An exposed β-strand beside a short helix poses a mixed chemical problem: a partner must satisfy backbone hydrogen-bonding groups, cover nonpolar side chains and accommodate the charges around them. Such a site was the object here, on a peptidase A2 domain-containing protein from unclassified Elusimicrobiota. Every structure and every effect on binding described below was predicted by computation, and none was measured.

The target sequence was: MHFVRFRYQRRKSLILGIVLRPIVSIKVYSKNSVIIVDDVLADTGADITVLPRNLGELLVDDITKGKYVEIKGVVPSANLISYIHHFKIKLGEKIFPVPVAVADSDNVPPILGRCKALDLFNVKFNKGREVIFLGDNKEHNR

The starting minibinder, of 63 residues, was: MLEFEFDSEEDRDKFVRLMRKVRKEMKEEIKENGLSPSRAYRKIVKKALKLMGKKVVVRLKRR

Modelled complex:
Amino acid sequence: MHFVRFRYQRRKSLILGIVLRPIVSIKVYSKNSVIIVDDVLADTGADITVLPRNLGELLVDDITKGKYVEIKGVVPSANLISYIHHFKIKLGEKIFPVPVAVADSDNVPPILGRCKALDLFNVKFNKGREVIFLGDNKEHNR
Amino acid sequence: MLEFEFDSEEDRDKFVRLMRKVRKEMKEEIKENGLSPSRAYRKIVKKALKLMGKKVVVRLKRR
Repeated sequence: MHFVRFRYQRRKSLILGIVLRPIVSIKVYSKNSVIIVDDVLADTGADITVLPRNLGELLVDDITKGKYVEIKGVVPSANLISYIHHFKIKLGEKIFPVPVAVADSDNVPPILGRCKALDLFNVKFNKGREVIFLGDNKEHNR
Repeated sequence: MLEFEFDSEEDRDKFVRLMRKVRKEMKEEIKENGLSPSRAYRKIVKKALKLMGKKVVVRLKRR
């Protein structure tokens, strides 16, 4: 059973050498374009989806018109200034509106968080090899 | 890095012309506002996409 499946992708880690990460691909819709983002971390530790500033600037005229928020980092002295916007996002075949923190930095990786995103799915992180977003119709095929 | 997918070679050629046109039109604005090359590029792309009159698929590649 599955809705859509992504194999983990290899990434460098300063501590572990090479790790496998749950990287997914999404489409983000704007008025004039469909933006494909192929390097999105599926992150259950993130309350909200985060996109870098340079992507946000393609999606809206002024990112600062979104709700100002600061996202806490692991280090208490470093908060990420962000602005909340709503975008339509496609994951697999499902299109849905997502609240997105557009970071005030280009150097922030795209992250798919829980709110109105991961939480819409039964999500299986399978043996560190793949992430599967499960569809209802296929789960009970016995 | 941005990659663009077009429905036809005609659309691709139109987009290339629009990028050149917009870059020329925005030259003074870019200088006056001190925009970084990366931000200037994205503003030019955004305006060119508006002028295409149809939706273009853009892929954001990992660096």

In the starting model, the binder's second strand paired with the target strand around Val34 and Ile36. Its second helix lay along the target helix bearing Asn54, Glu57 and Leu58, and reached Asp61 in the loop beyond. Each design was made from the best one so far, called the parent sequence.

With K50R, predicted binding stayed about level. Lys50, in the binder's second helix, had formed a salt bridge with the target's Asp61 and rested against Asn32. Arginine kept the bridge without the Asn32 contact, suggesting that either cation could serve. The parent sequence was unchanged.

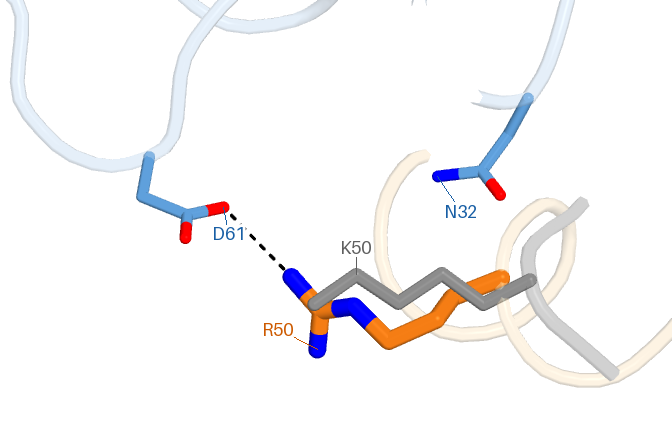
K50R near the target's Asn32 and Asp61, with the old side chain gray, the new one orange and target residues blue. Each close-up shows one of several predicted models, with close polar atoms joined by dashes; the description keeps to bonds found in a majority of the models.

Carrying K46H, the binder was predicted to bind more readily. In the same helix, Lys46 had bridged to the target's Asp61 and hydrogen-bonded to the backbone of Glu57 and Val60. Histidine bonded to Asp61 and to the backbone of Leu58 and Asp61, while lying against Leu58 and Val60. A compact ring offering both polar atoms and a packing face probably suited this helix end. The binder's Lys43 also gained a salt bridge to Glu57, and K46H was carried forward.

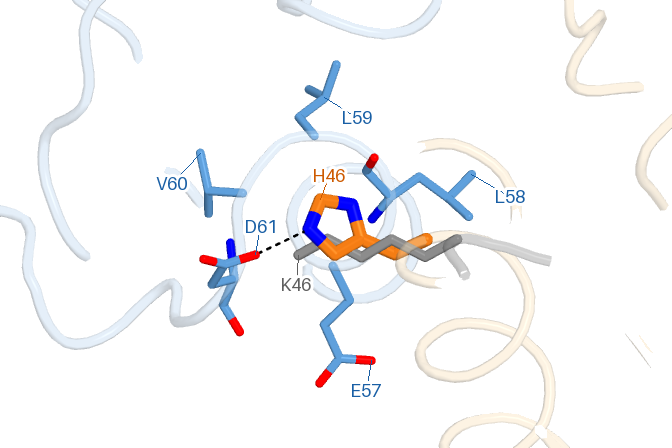
K46H beside target residues Glu57 through Asp61.

The design with V56A and V57L was expected to bind far more weakly than the parent sequence. Both valines lay in the pairing strand, Val56 bonding through its backbone to the target's Asn32 and Val34, and Val57 touching Ile36. No reliable complex emerged. Removing β-branched residues may have weakened the strand, although neither substitution could be blamed individually.

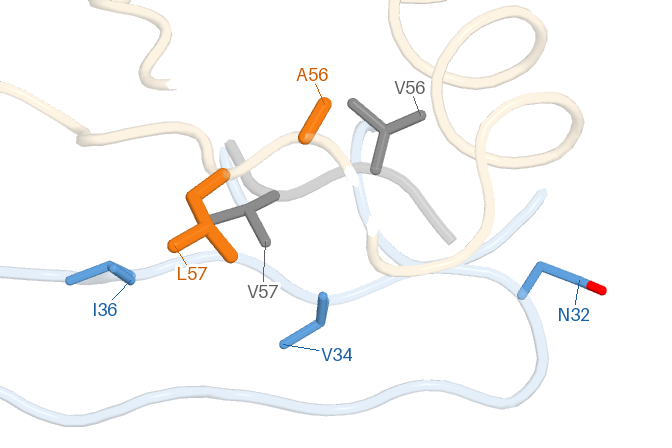
V56A and V57L with the target's Asn32, Val34 and Ile36.

Against the parent sequence, L2W likely lost on binding. Leu2, in the binder's first strand, had touched the target's Leu58, and tryptophan reached Asn54 and Leu55 as well. However, the binder's Arg39, Arg42 and Lys43 lost contacts with that same target helix, so the large indole may have displaced its neighbors. Leucine was retained.

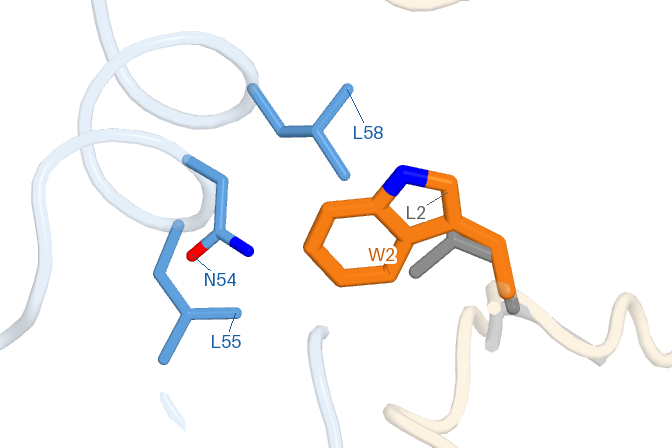
L2W against the target's Asn54, Leu55 and Leu58.

Predicted binding dropped steeply when L2W was combined with V58W and R59Q. In the parent sequence, the binder's Val58 paired with the backbone of the target's Val34 and Ile36, and Arg59 formed a salt bridge with Asp38. The variant could not be placed with confidence. Crowding by the indoles and loss of the charge were both plausible causes, and the design was dropped.

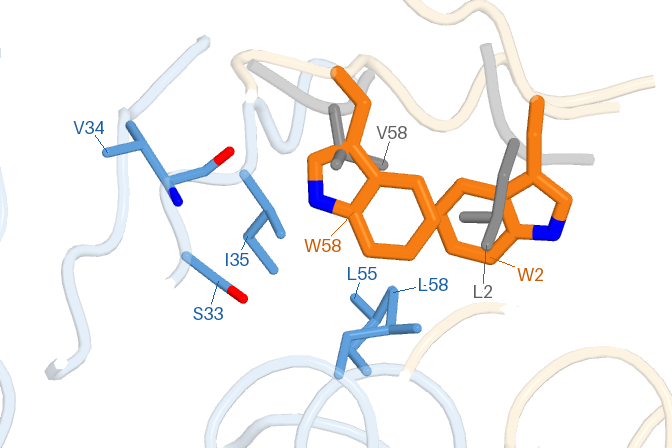
V58W and L2W near the target's Ser33, Val34, Ile35, Leu55 and Leu58.

With V58I, the binder was modelled as binding more readily. Isoleucine preserved the backbone bonds to the target's Val34 and Ile36 and added packing against Ile35, although the binder's Lys55 left Ser33. One extra carbon apparently improved the nonpolar fit while keeping the β-branching that strands favor. This design became the parent sequence.

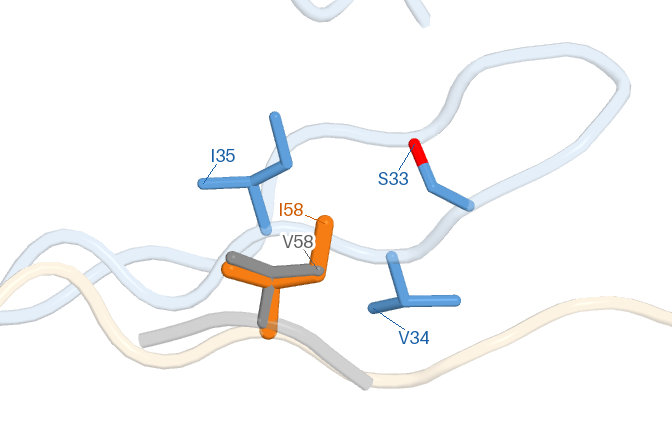
V58I alongside the target's Ser33, Val34 and Ile35.

The variant bearing K50Y, R59K and R62L was predicted to bind far more weakly, and yielded no dependable arrangement of the two chains. The original residues had formed salt bridges with the target's Asp61, Asp38 and Asp39, respectively. Removing two positive charges and altering a third probably spoiled the match to these acids, though the individual costs were unknown. None was kept.

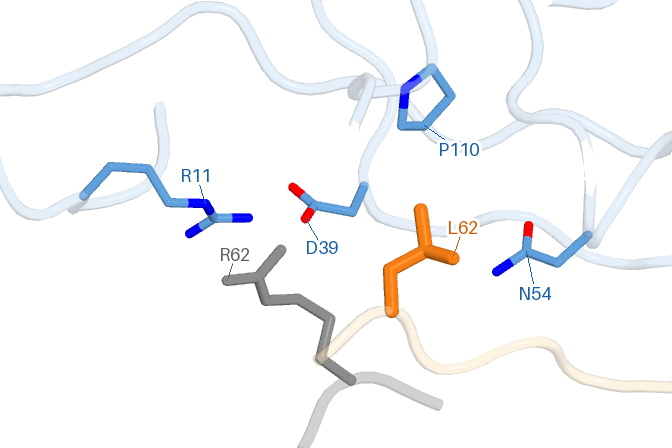
R62L with the target's Arg11, Asp39, Asn54 and Pro110.

Set against the parent sequence, L60W likely won on binding. Leu60, late in the pairing strand, had contributed a backbone bond to the target's Ile36. Tryptophan kept it and spread over Val37, Pro52, Asn54, Leu55 and Pro110, while the binder's Arg62 gained contact with Pro109. Covering this largely nonpolar patch seemed to outweigh the packing lost by the binder's His46 and Ile58. L60W was adopted.

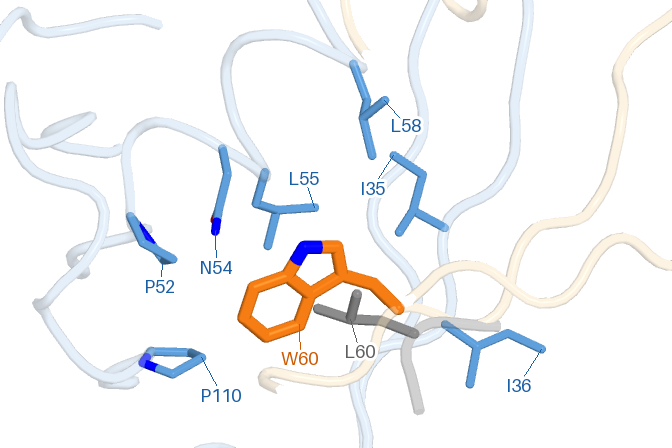
L60W among the target's Ile35, Ile36, Pro52, Asn54, Leu55, Leu58 and Pro110.

Given R39V and K54Q, computed binding fell. Arg39, in the binder's second helix, had formed a salt bridge with the target's Glu57 despite lying near the like-charged Arg53; valine made no lasting contact. Binder loop position 54 only grazed Asn32 with either residue. The missing bridge was therefore the likelier cause, and the parent sequence stood.

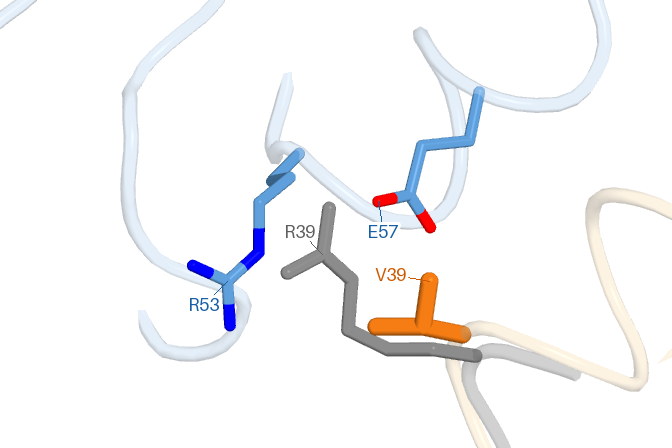
R39V near the target's Arg53 and Glu57.

With R39K and L49K, the binder was expected to bind less readily. Lys39 kept the charge but scarcely reached the target's Glu57. Lys49, replacing a helix leucine at the fringe of the interface, packed against Asn32 and Ser33 and hydrogen-bonded to Ser33 and the backbone of Leu58. These additions may have failed to repay the lost bridge, or carried a desolvation cost of their own. Both substitutions were discarded.

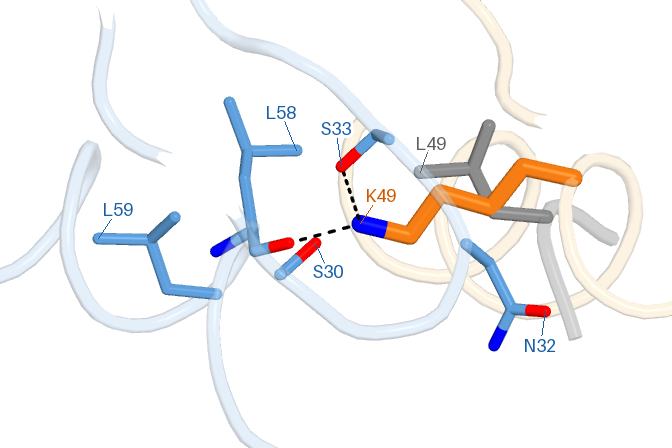
L49K with the target's Ser30, Asn32, Ser33, Leu58 and Leu59.

The design combining L2M, H46I and K55N was predicted to bind more weakly than the parent sequence. Met2 still touched the target's Leu58, but Ile46 kept only the Val60 contact and could form none of histidine's side-chain hydrogen bonds. In the binder's loop, Asn55 lacked lysine's bond to the backbone of Ser30, and the binder's Arg42 lost a salt bridge with Asp106. These polar losses together offered a plausible explanation, and the design was set aside.

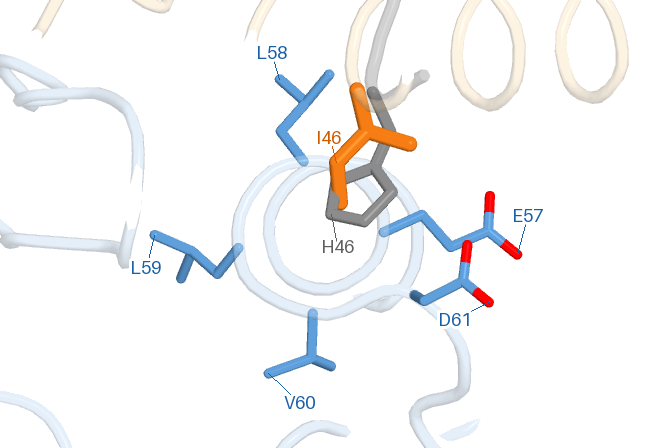
H46I beside target residues Glu57 through Asp61.

K43H likely tied with the parent sequence on binding. By this stage Lys43, in the second helix, only brushed the target's Asp61, and histidine made similarly glancing contact with Glu57 and Asp61. The position appeared peripheral, and lysine stayed.

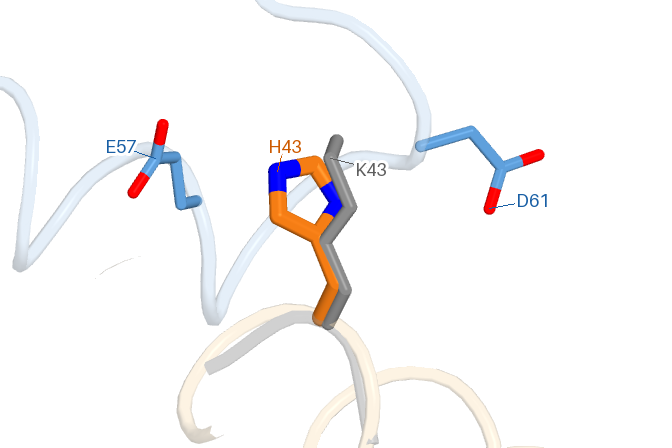
K43H near the target's Glu57 and Asp61.

Predicted binding rose with L2F and L49A. Phenylalanine extended leucine's contact with the target's Leu58 to Asn54 and Leu55, while Ala49 remained marginal. The binder's His46 and Ile58 now also packed against Leu58. Tryptophan at position 2 had reached the same target residues and fared worse, so the smaller ring may have fitted better, or alanine may have made room. The pair entered the parent sequence together.

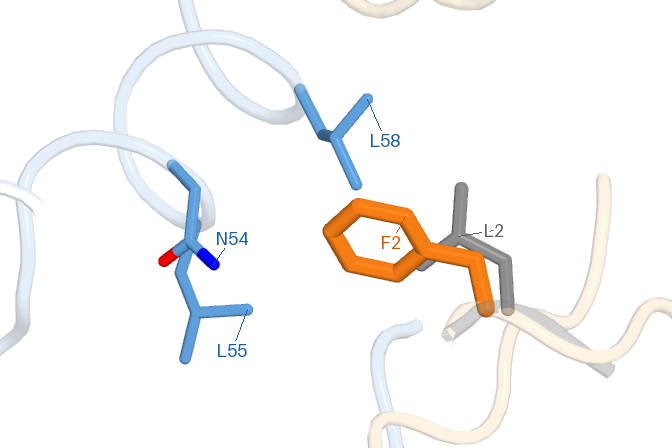
L2F against the target's Asn54, Leu55 and Leu58.

Bearing E5F, R59Y and W60E, the binder was computed to bind less readily, and it shifted on the target. Phe5, in the first strand, packed against the target's Ile36, and Tyr59 exchanged the Asp38 salt bridge for a hydrogen bond. Glu60 gave up both tryptophan's broad packing and its backbone bond to Ile36. A carboxylate facing that nonpolar patch was probably the main liability, though it was not tested alone. The design was not kept.

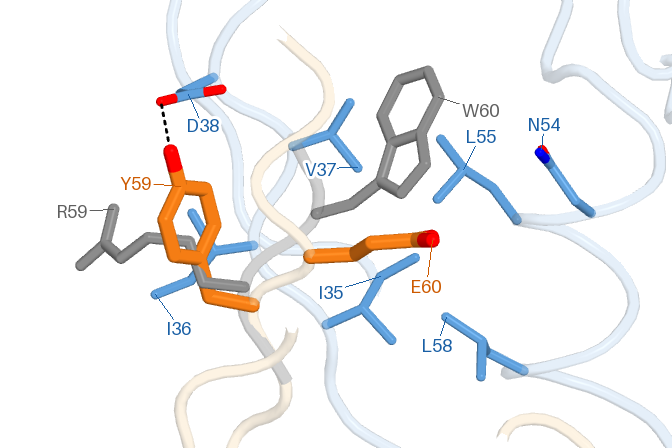
W60E and R59Y near target residues Ile35 through Asp38, Asn54, Leu55 and Leu58.

The V56Q variant was predicted to bind more weakly than the parent sequence. Its backbone bonds to the target's Asn32 and Val34 persisted, so the contacts did not explain the decline. As with the earlier alanine, the loss of valine's strand preference may have mattered. Valine was retained.

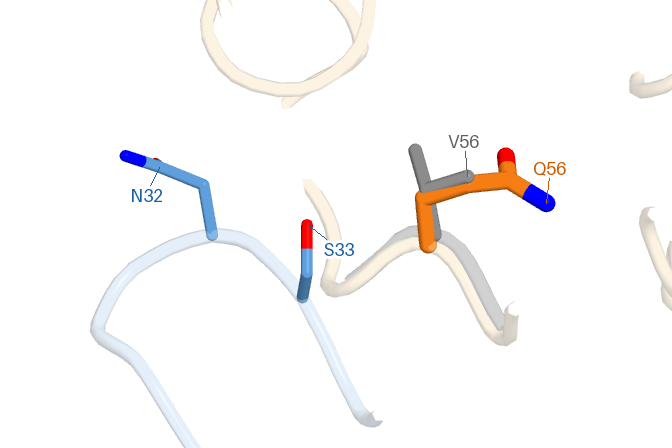
V56Q beside the target's Asn32 and Ser33.

Compared with the parent sequence, H46K with V57W likely lost on binding. The restored lysine bonded to the backbone of the target's Glu57 and Val60 but did not engage Asp61. Trp57 added Lys27 and Val34 to valine's contact with Ile36, while the binder's Phe2 withdrew from Asn54 and Leu55. The result agreed with the earlier preference for histidine, leaving the effect of Trp57 unresolved. Neither substitution was kept.

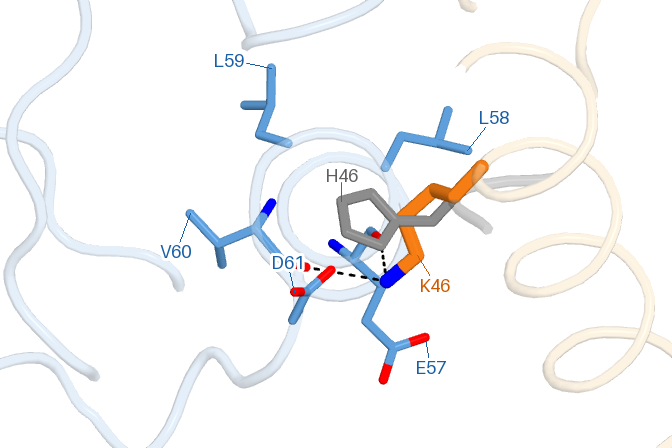
H46K beside target residues Glu57 through Asp61.

Given R39W alone, modelled binding dropped sharply. Tryptophan still lay against the target's Arg53 but could not form the salt bridge with Glu57, and the binder's Phe2 again lost Asn54 and Leu55. Together with the valine and lysine designs, this suggested that arginine's charge and reach were worth its proximity to Arg53. Arg39 remained.

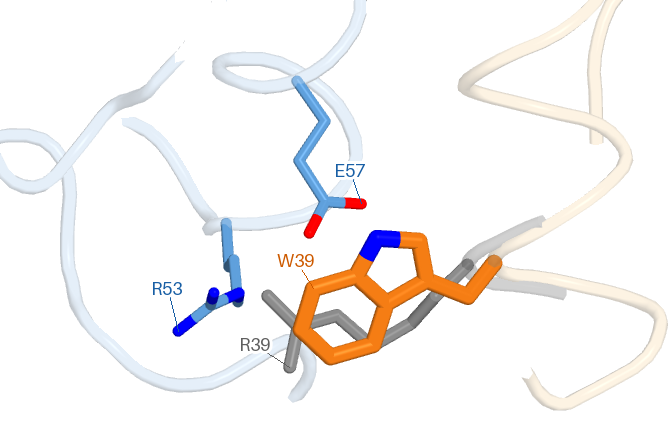
R39W near the target's Arg53 and Glu57.

With R23K, K43H and K61L, the binder was predicted to bind more readily. His43 now packed against the target's Glu57, and the binder's Trp60 and Arg62 gained contacts with Asn54 and Pro110, respectively. Binder positions 23, in the first helix, and 61, in the pairing strand, had no persistent target contact before or after. Since K43H alone had made little difference in an earlier parent sequence, the gain may have been indirect and could not be assigned to one substitution. All three were kept.

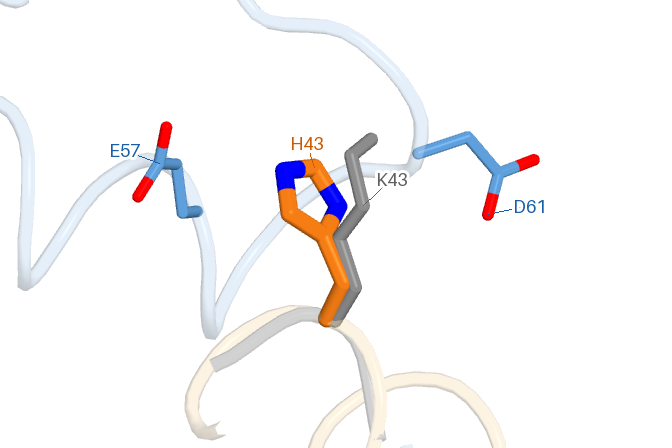
K43H with the target's Glu57 and Asp61.

That design was the best overall, with a confidently modelled interface and predicted binding far stronger than at the start. It carried L2F, R23K, K43H, K46H, L49A, V58I, L60W and K61L.

Its sequence was: MFEFEFDSEEDRDKFVRLMRKVKKEMKEEIKENGLSPSRAYRHIVHKAAKLMGKKVVIRWLRR

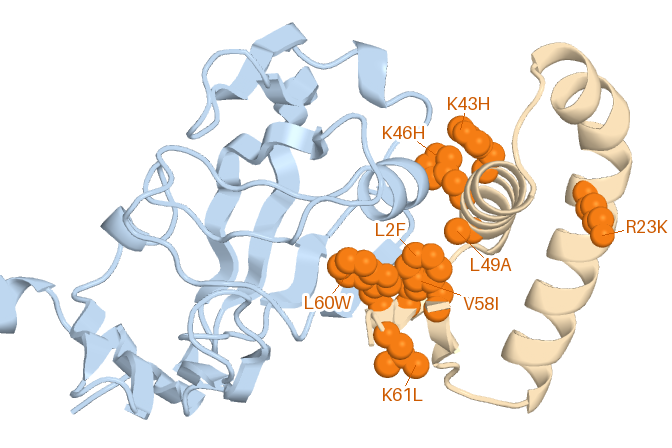
The final complex, with the target pale blue, the binder pale orange and side chains that differ from the start as orange spheres.

The predictions favored a binder that paired a strand with the target's Asn32, Val34 and Ile36, using β-branched residues: valine at binder positions 56 and 57, and isoleucine at 58. They favored tryptophan at 60 to cover the patch around the target's Pro52, Leu55 and Pro110, and phenylalanine at 2, accompanied by alanine at 49, against the target helix. Histidine at 46 suited the end of that helix, where it could both pack and hydrogen-bond.

Around this core, the models favored cations facing the target's acids: the binder's Arg39 and Arg42 toward Glu57, lysine or arginine at 50 toward Asp61, Arg59 toward Asp38 and Arg62 toward Asp39. Of these, only Arg39 was shown by a single substitution to matter to the prediction. The changes to avoid were replacing that arginine, placing tryptophan at 2 or glutamine at 56 and, on the evidence of combined substitutions, putting an acid at 60 or removing several positive charges at once.